# Mutating a minibinder against a bacterial rhodanese domain

The binder covered a mixed surface on a bacterial rhodanese domain-containing protein, where aromatic and aliphatic side chains lay beside charged, polar loops. The 94-residue minibinder met this surface with its first, third and fourth helices.

Target sequence: MGYRNVYWYRDGLAGWKKAGLPTGRNVQFSHKAPPPMAPQKVWAKIQSGERILLIDIRDDLSRKKFGVIDGPTLHYPLYRLHALHFELPKNRLLVFYDIRGKQAPNACRYLLSYFFDPNNITWLEGGVEAWKNQGLQVKQPDSGPRKPLD

Starting binder: MSKLEKLYQKVNEVADGYDDFKSKEELIKFLEEIKEEGKELLDEEGLDGILKVIIQAIGDIYEYQPLTEEEREKFNKLAEEFEELAEEAEKLNQ

Predicted starting complex, target first:
């Protein structure tokens, strides 16, 4: 019972040891990350009223410091995703985002191992930094709990 | 803010910003600090998730950063140490 999350994160510690690094291990994901989506395209989808969800995987300090994308945003810190992925809908486009786009691809790969449709998963190219550099709006995070999905 | 959440913030400084460290030596020193803090949190629920994030970040550093042979050895040693910590955390949280 206790390690189901480790195995469900497919490239966790066990996969790391088997894959090896230069000391005989390699890190390999069983799925390629889906292509990213540019900030202007994400914004267009929000403005059109498409049923997308933005999934912020950052810590609270980063959210306060850089702001949260002004749109339908849910907060799922990456370190909790192995325990909370079942709350995410499989019938809506999920746009994962972080500060700079360095971690969001891995969140996508993780969700693919839980049978999410690759056509419903993407990530924000360049993260919230690119969003802001292109003049798109952010807001301060609410202090409330993460909201469940409908 | 919990100690676990503070540790996650430090992990994210590495995962998002390893390019921004003044040197690989300073990055390695910061990773050592994260490791020592993680040892204090072995019985905390959620540490395993944080360890997965930092292990992946080390993999990203290894894949995307130019490293000397000495630096590669140090990052490999750190990866092994974080893996051992994750195994210990798994045992304590079963």
């Amino acid at each position: 019972m206790g390690y189901r999350n480790v195995y469900w994160y497919r490239d966790g510690l066990a996969g790391w040891k088997k894959a090896g690094l230069p000391t005989g291990r390699n890190v390999q994901f069983s799925h390629k990350a889906p292509p990213p989506m540019a900030p202007q395209k994400v914004w267009a989808k929000i403005q059109s009223g498409e049923r997308i969800l933005l999934i912020d995987i950052r810590d609270d300090l980063s959210r306060k410091k850089f702001g949260v994308i002004d749109g339908p945003t849910l907060h799922y810190p990456l370190y909790r995703l192995h325990a909370l992925h079942f709350e995410l809908p499989k019938n809506r486009l999920l746009v994962f985002y972080d500060i700079r786009g360095k971690q969001a691809p891995n969140a996508c790969r993780y969700l693919l191992s839980y049978f999410f449709d690759p056509n419903n998963i993407t990530w924000l190219e360049g993260g919230v930094e690119a969003w802001k550099n292109q003049g798109l709006q952010v807001k301060q995070p609410d202090s409330g709990p993460r909201k469940p999905l409908d | 803010m919990s100690k676990l959440e503070k540790l996650y913030q430090k992990v994210n400084e590495v995962a998002d910003g390893y390019d921004d460290f003044k040197s690989k030596e300073e990055l390695i020193k910061f990773l050592e600090e994260i490791k020592e803090e993680g040892k204090e949190l072995l019985d905390e629920e959620g540490l395993d998730g944080i360890l997965k994030v930092i292990i992946q970040a080390i993999g990203d550093i290894y894949e995307y950063q130019p490293l000397t042979e000495e630096e590669r050895e140090k990052f490999n040693k750190l990866a092994e140490e974080f893996e051992e910590l994750a195994e210990e955390a798994e045992k304590l949280n079963q």

Nothing was measured in the lab, and every structure and outcome came from computational prediction. Each variant carried mutations in the binder and was compared with the baseline, the best design up to that point.

## N12L

N12L was predicted to be highly detrimental to binding. In helix 1, N12 had hydrogen-bonded to target D59 and Q103. Leucine cannot make those bonds, which may explain why the variant had no reliable placement on the target.

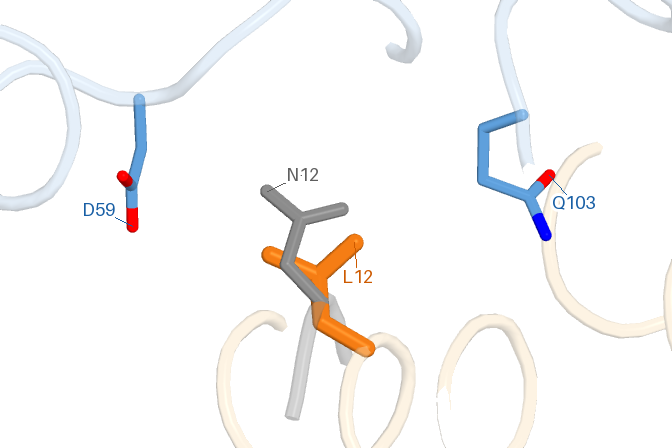
N12L beside target D59 and Q103, with the old side chain gray, the new one orange and target residues blue. These views use one predicted model apiece and draw its polar contacts as dashes; the description keeps to bonds found in a majority of the models.

## A15V

Relative to the baseline, A15V made the modelled interaction much weaker. A15, also in helix 1, had rested against target Q103, and with valine no dependable complex emerged. The branched side chain was probably too bulky there and less suited to a helix.

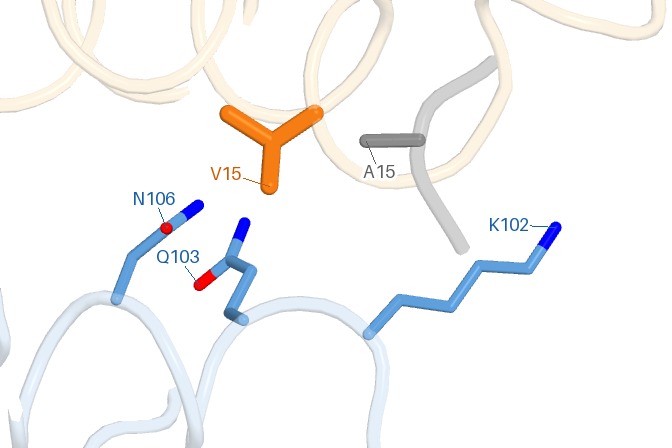
A15V near target K102, Q103 and N106.

## Q9L and Y18H

With Q9L and Y18H, predicted affinity fell sharply. Along helix 1, Q9 had touched target D59 and L61, while Y18 lay against target K102. The variant could not be docked with confidence, and either mutation could have been responsible.

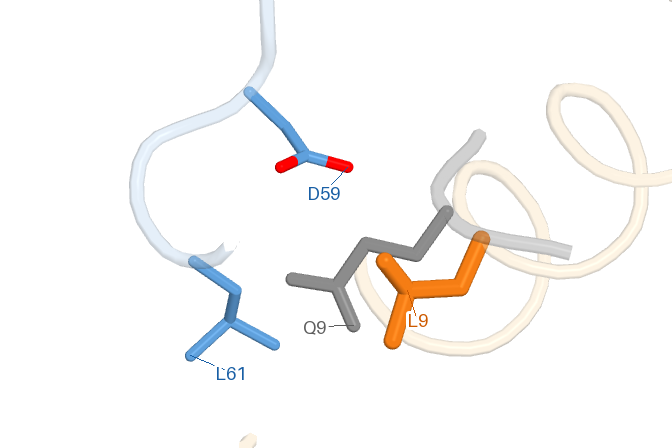
Q9L beside target D59 and L61.

## Q56M and G59A

Together, Q56M and G59A in helix 3 were predicted to be highly beneficial. Q56 had touched target F29 and N106, whereas methionine lay among target W16, P22, F29 and L78. G59 had lacked a steady contact, but alanine reached target P22, V27 and F29.

The binder shifted, its E63 gaining a salt bridge to target R109 and its Y8 losing hydrogen bonds to the target backbone. Better filling of a hydrophobic patch plausibly drove the gain, though neither mutation was tested alone. This variant became the baseline.

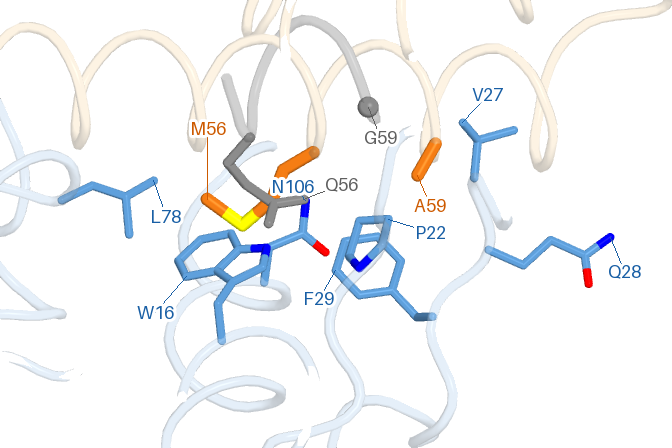
Q56M and G59A among target W16, P22, V27, F29, L78 and N106.

## N76Y and A79G

N76Y with A79G weakened the computed interaction. Both helix 4 positions only grazed the target loop around G24, before and after, and binder E83 lost its packing against target L13. Tyrosine added little contact, and glycine may have loosened the helix.

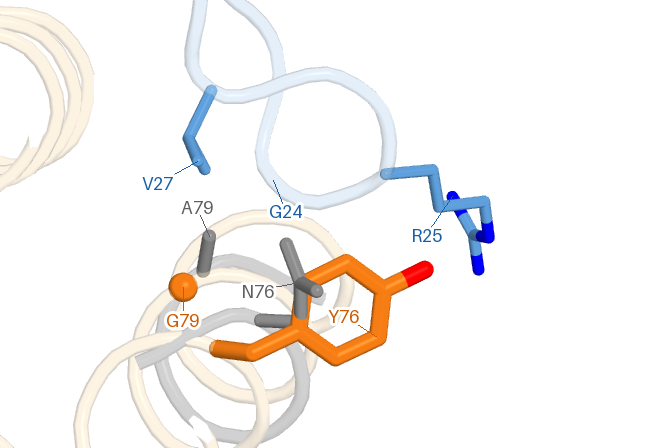
N76Y and A79G near target G24, R25 and V27.

## K52L

With K52L, predicted affinity stayed about where it was. In helix 3, lysine had lain against target L13 and W16, while leucine touched target W16 and H82. An aliphatic chain apparently served with or without the charge. The baseline kept K52.

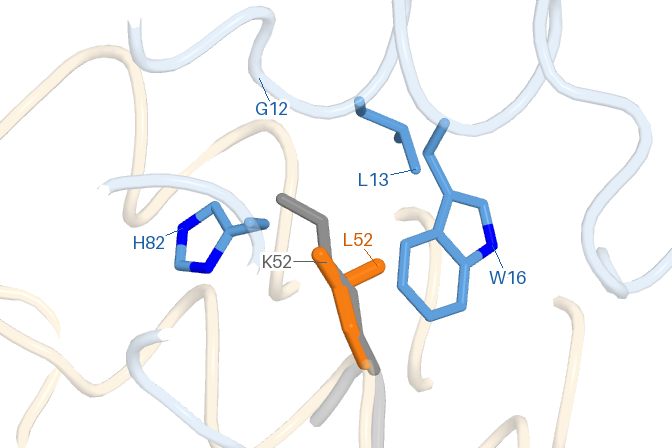
K52L near target L13, W16 and H82.

## D19G and Y62P

D19G with Y62P was predicted to harm binding severely. D19 had formed a salt bridge with target K102, and Y62 had leaned on target V27. No credible binding pose remained. Besides removing these side chains, glycine and proline could each have destabilized a helix.

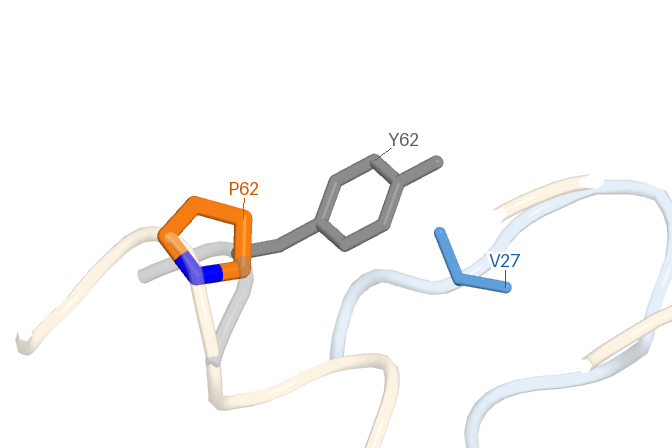
Y62P beside target V27, overlaid on the earlier design's pose.

## G46E

Relative to the baseline, G46E made the modelled interaction stronger. Glycine in helix 3 had scarcely reached target Y79. Glutamate packed against target Y79 and R80 and formed a salt bridge with the arginine. This apparently outweighed the lost contacts of binder K52 with target L13 and binder I55 with target T23. G46E joined the baseline.

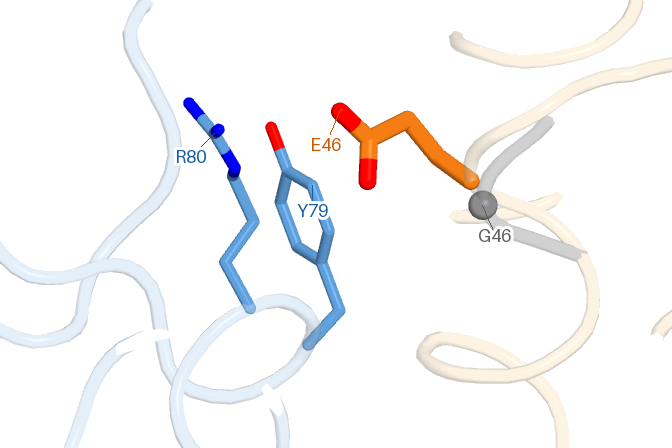
G46E beside target Y79 and R80.

## V53Y

With V53Y, predicted affinity dropped steeply. Valine in helix 3 had fitted against target L78 and Y79. Tyrosine kept those contacts and extended to target Q103, which lost its hydrogen bonds to binder N12 and D16. New hydrogen bonds formed elsewhere, but the ring seemed to have disrupted an important polar arrangement.

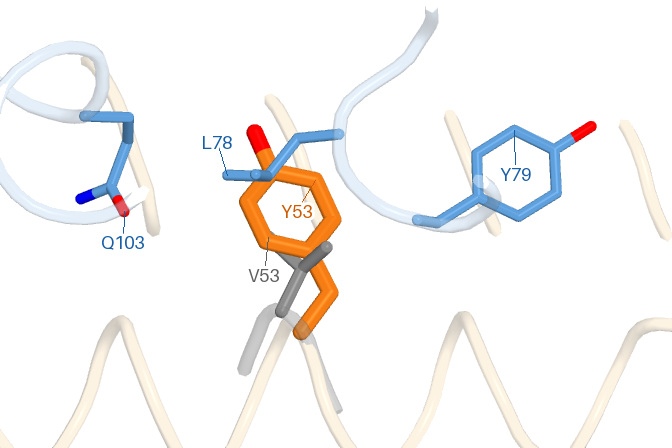
V53Y among target L78, Y79 and Q103.

## I55F and E63N

I55F with E63N was predicted to be detrimental. In helix 3, phenylalanine added target L13 and T23 to isoleucine's contact with target P22. Asparagine traded E63's salt bridge with target R109 for a hydrogen bond to the backbone of target V27, and binder M56 lost target F29. Added bulk, lost charge or both could have caused the decline.

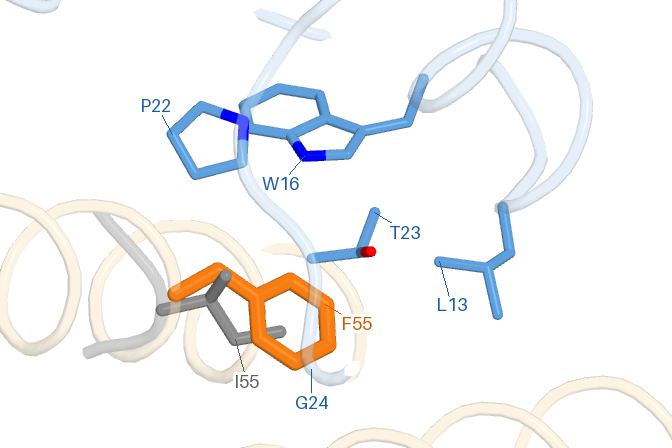
I55F near target L13, W16, P22 and T23.

## K52F and D60L

K52F with D60L made the computed interaction far weaker, leaving no trustworthy pose. K52 had touched target W16 and H82, and binder D60 had hydrogen-bonded to target N106. The earlier tolerance of leucine at 52 cast suspicion on D60L, although the larger phenylalanine might also have fitted poorly.

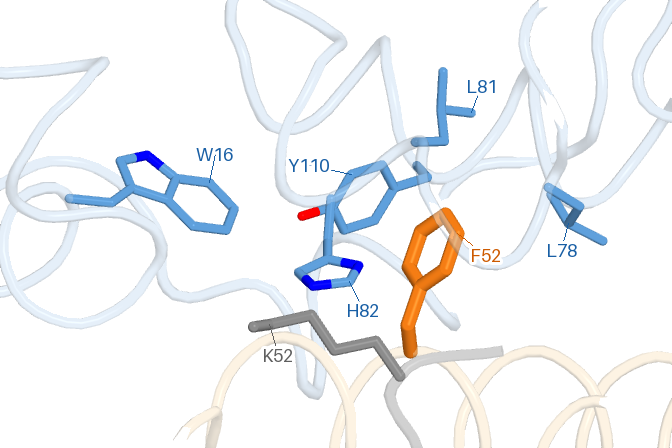
K52F near target W16, L78, H82 and Y110.

## N76P

With N76P, expected affinity fell greatly, and the binder's placement became uncertain. N76 had only brushed target G24 and V27, so lost contacts hardly explained this. Proline, lacking a backbone amide hydrogen, probably disturbed helix 4.

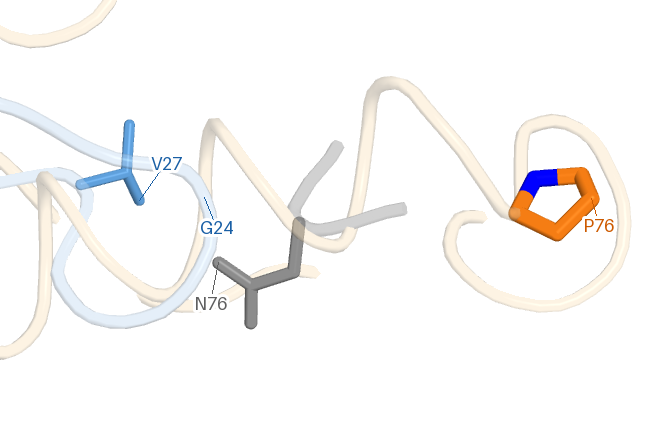
N76P near target G24 and V27, overlaid on the earlier design's pose.

## Y18Q and G49Q

Y18Q with G49Q was predicted to be very damaging, and no convincing complex formed. Y18 had packed against target K102, while G49 in helix 3 had lightly touched target Y79 and H82. Losing the ring or crowding the space beside glycine could each have mattered.

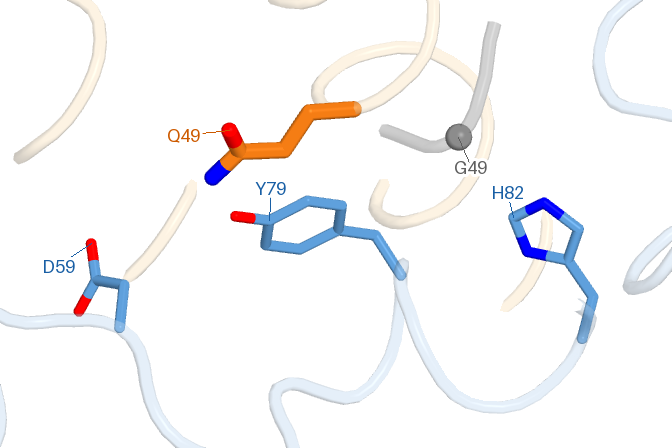
G49Q near target D59, Y79 and H82.

## Y62L and E90K

Relative to the baseline, Y62L with E90K weakened the modelled interaction. Y62 had touched target V27, while E90 in helix 4 had touched target G12 and hydrogen-bonded to the backbone of target L13. Neither replacement held a steady contact, and the binder shifted. Both original residues may have helped anchor it.

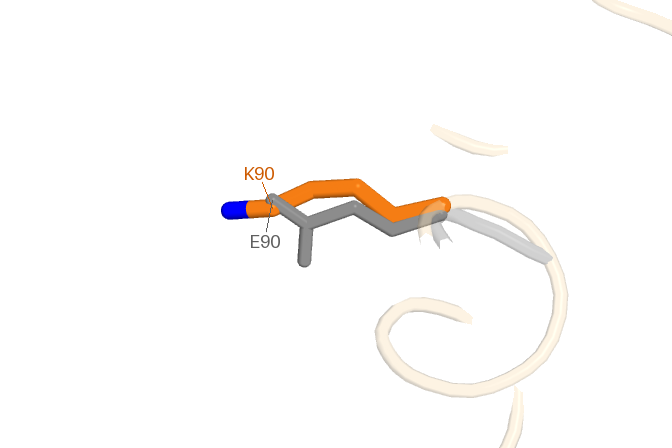
E90K, with the old binder overlaid on the new pose and no target residue close enough to draw.

## D48F

With D48F, predicted affinity was essentially unchanged. Position 48 in helix 3 exchanged a salt bridge with target R10 for packing against target H82, while binder E87 gained a salt bridge to target K17. These changes seemed to balance, and the baseline kept D48.

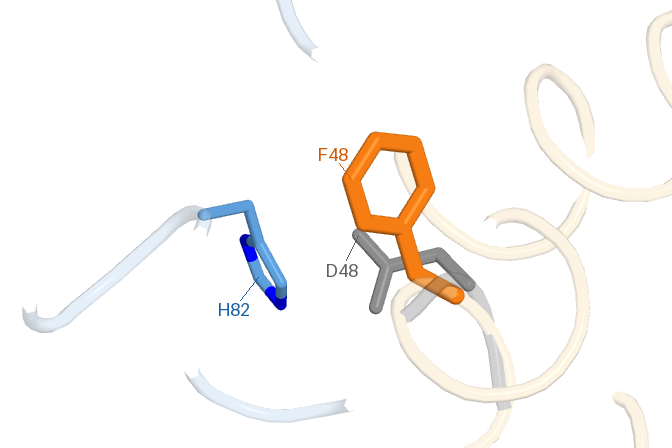
D48F beside target H82, with the old binder overlaid on the new pose.

## E83R

E83R was predicted to be neutral for binding. Glutamate in helix 4 had touched target L13, paired with target K17 and hydrogen-bonded to the backbone of target G24. Arginine lay against target W16 instead. New packing by binder K52 and M56 may have offset the losses. The baseline kept E83.

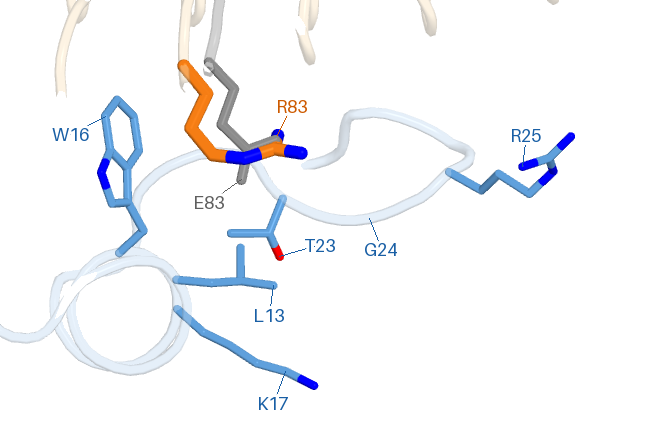
E83R near target L13, W16, K17 and G24.

## M56W

M56W made the computed interaction weaker. Methionine had nestled against target W16, F29 and L78, whereas tryptophan lay against target N106 and Y110. Binder I58 and A59 also lost target V27. The rigid ring was probably too large for methionine's niche.

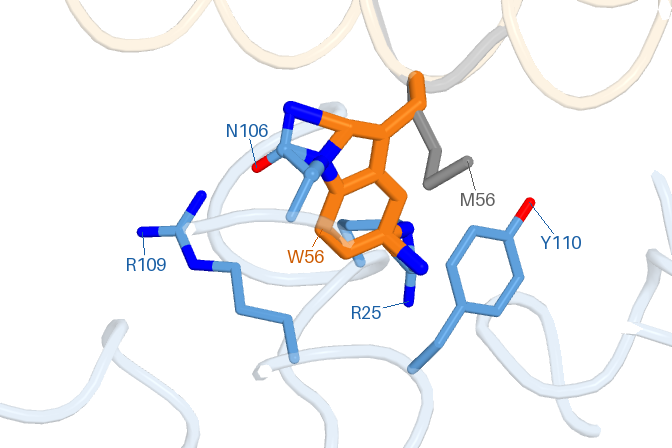
M56W near target N106, R109 and Y110, with the old binder overlaid on the new pose.

## I55Y

With I55Y, predicted affinity fell. Tyrosine kept isoleucine's contact with target P22 and added target T23 and G24, while binder E80 lost target G24. The contacts gave no clear cause, but together with the I55F variant, the result suggested that this loop suited an aromatic ring poorly.

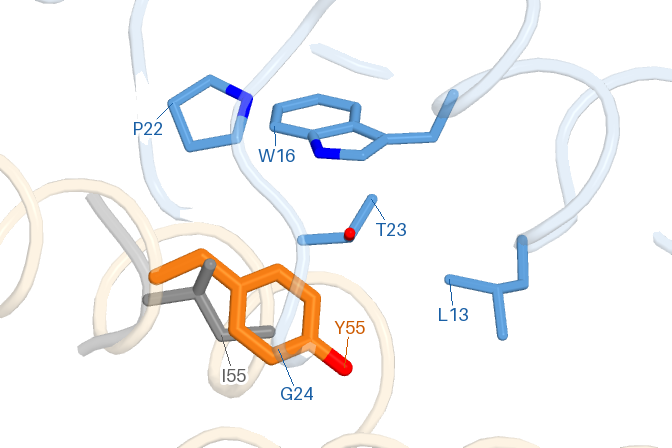
I55Y near target P22, T23 and G24.

## The final design and what the target favored

The best design carried G46E, Q56M and G59A. It had a confidently modelled interface and was predicted to bind far better than the start.

Final binder: MSKLEKLYQKVNEVADGYDDFKSKEELIKFLEEIKEEGKELLDEEELDGILKVIIMAIADIYEYQPLTEEEREKFNKLAEEFEELAEEAEKLNQ

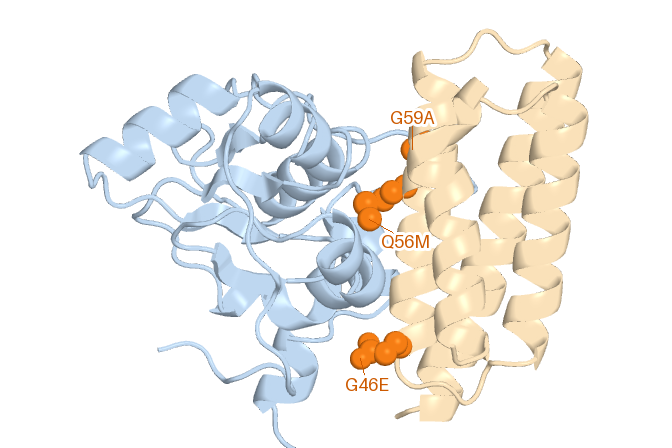
The final complex, with the target pale blue, the binder pale orange and side chains that differ from the start as orange spheres.

The predictions favored modest hydrophobic side chains in helix 3: V53 against target L78 and Y79, I55 against target P22, and M56 and A59 on the patch around target F29. An acid at binder position 46 complemented target R80.

In helix 1, they favored polar N12 and small A15 beside target Q103. Binder Y18 and D19 at target K102, D60 at target N106 and E63 at target R109 also seemed worth keeping, as did Q9, Y62 and E90, though all were changed only in paired mutations. Binder positions 48, 52 and 83 tolerated the replacements tried singly, without gain.

The predictions argued against aromatic rings at binder positions 53, 55 and 56, against introducing proline or glycine into helices, and against making the polar contacts around target D59 and Q103 hydrophobic.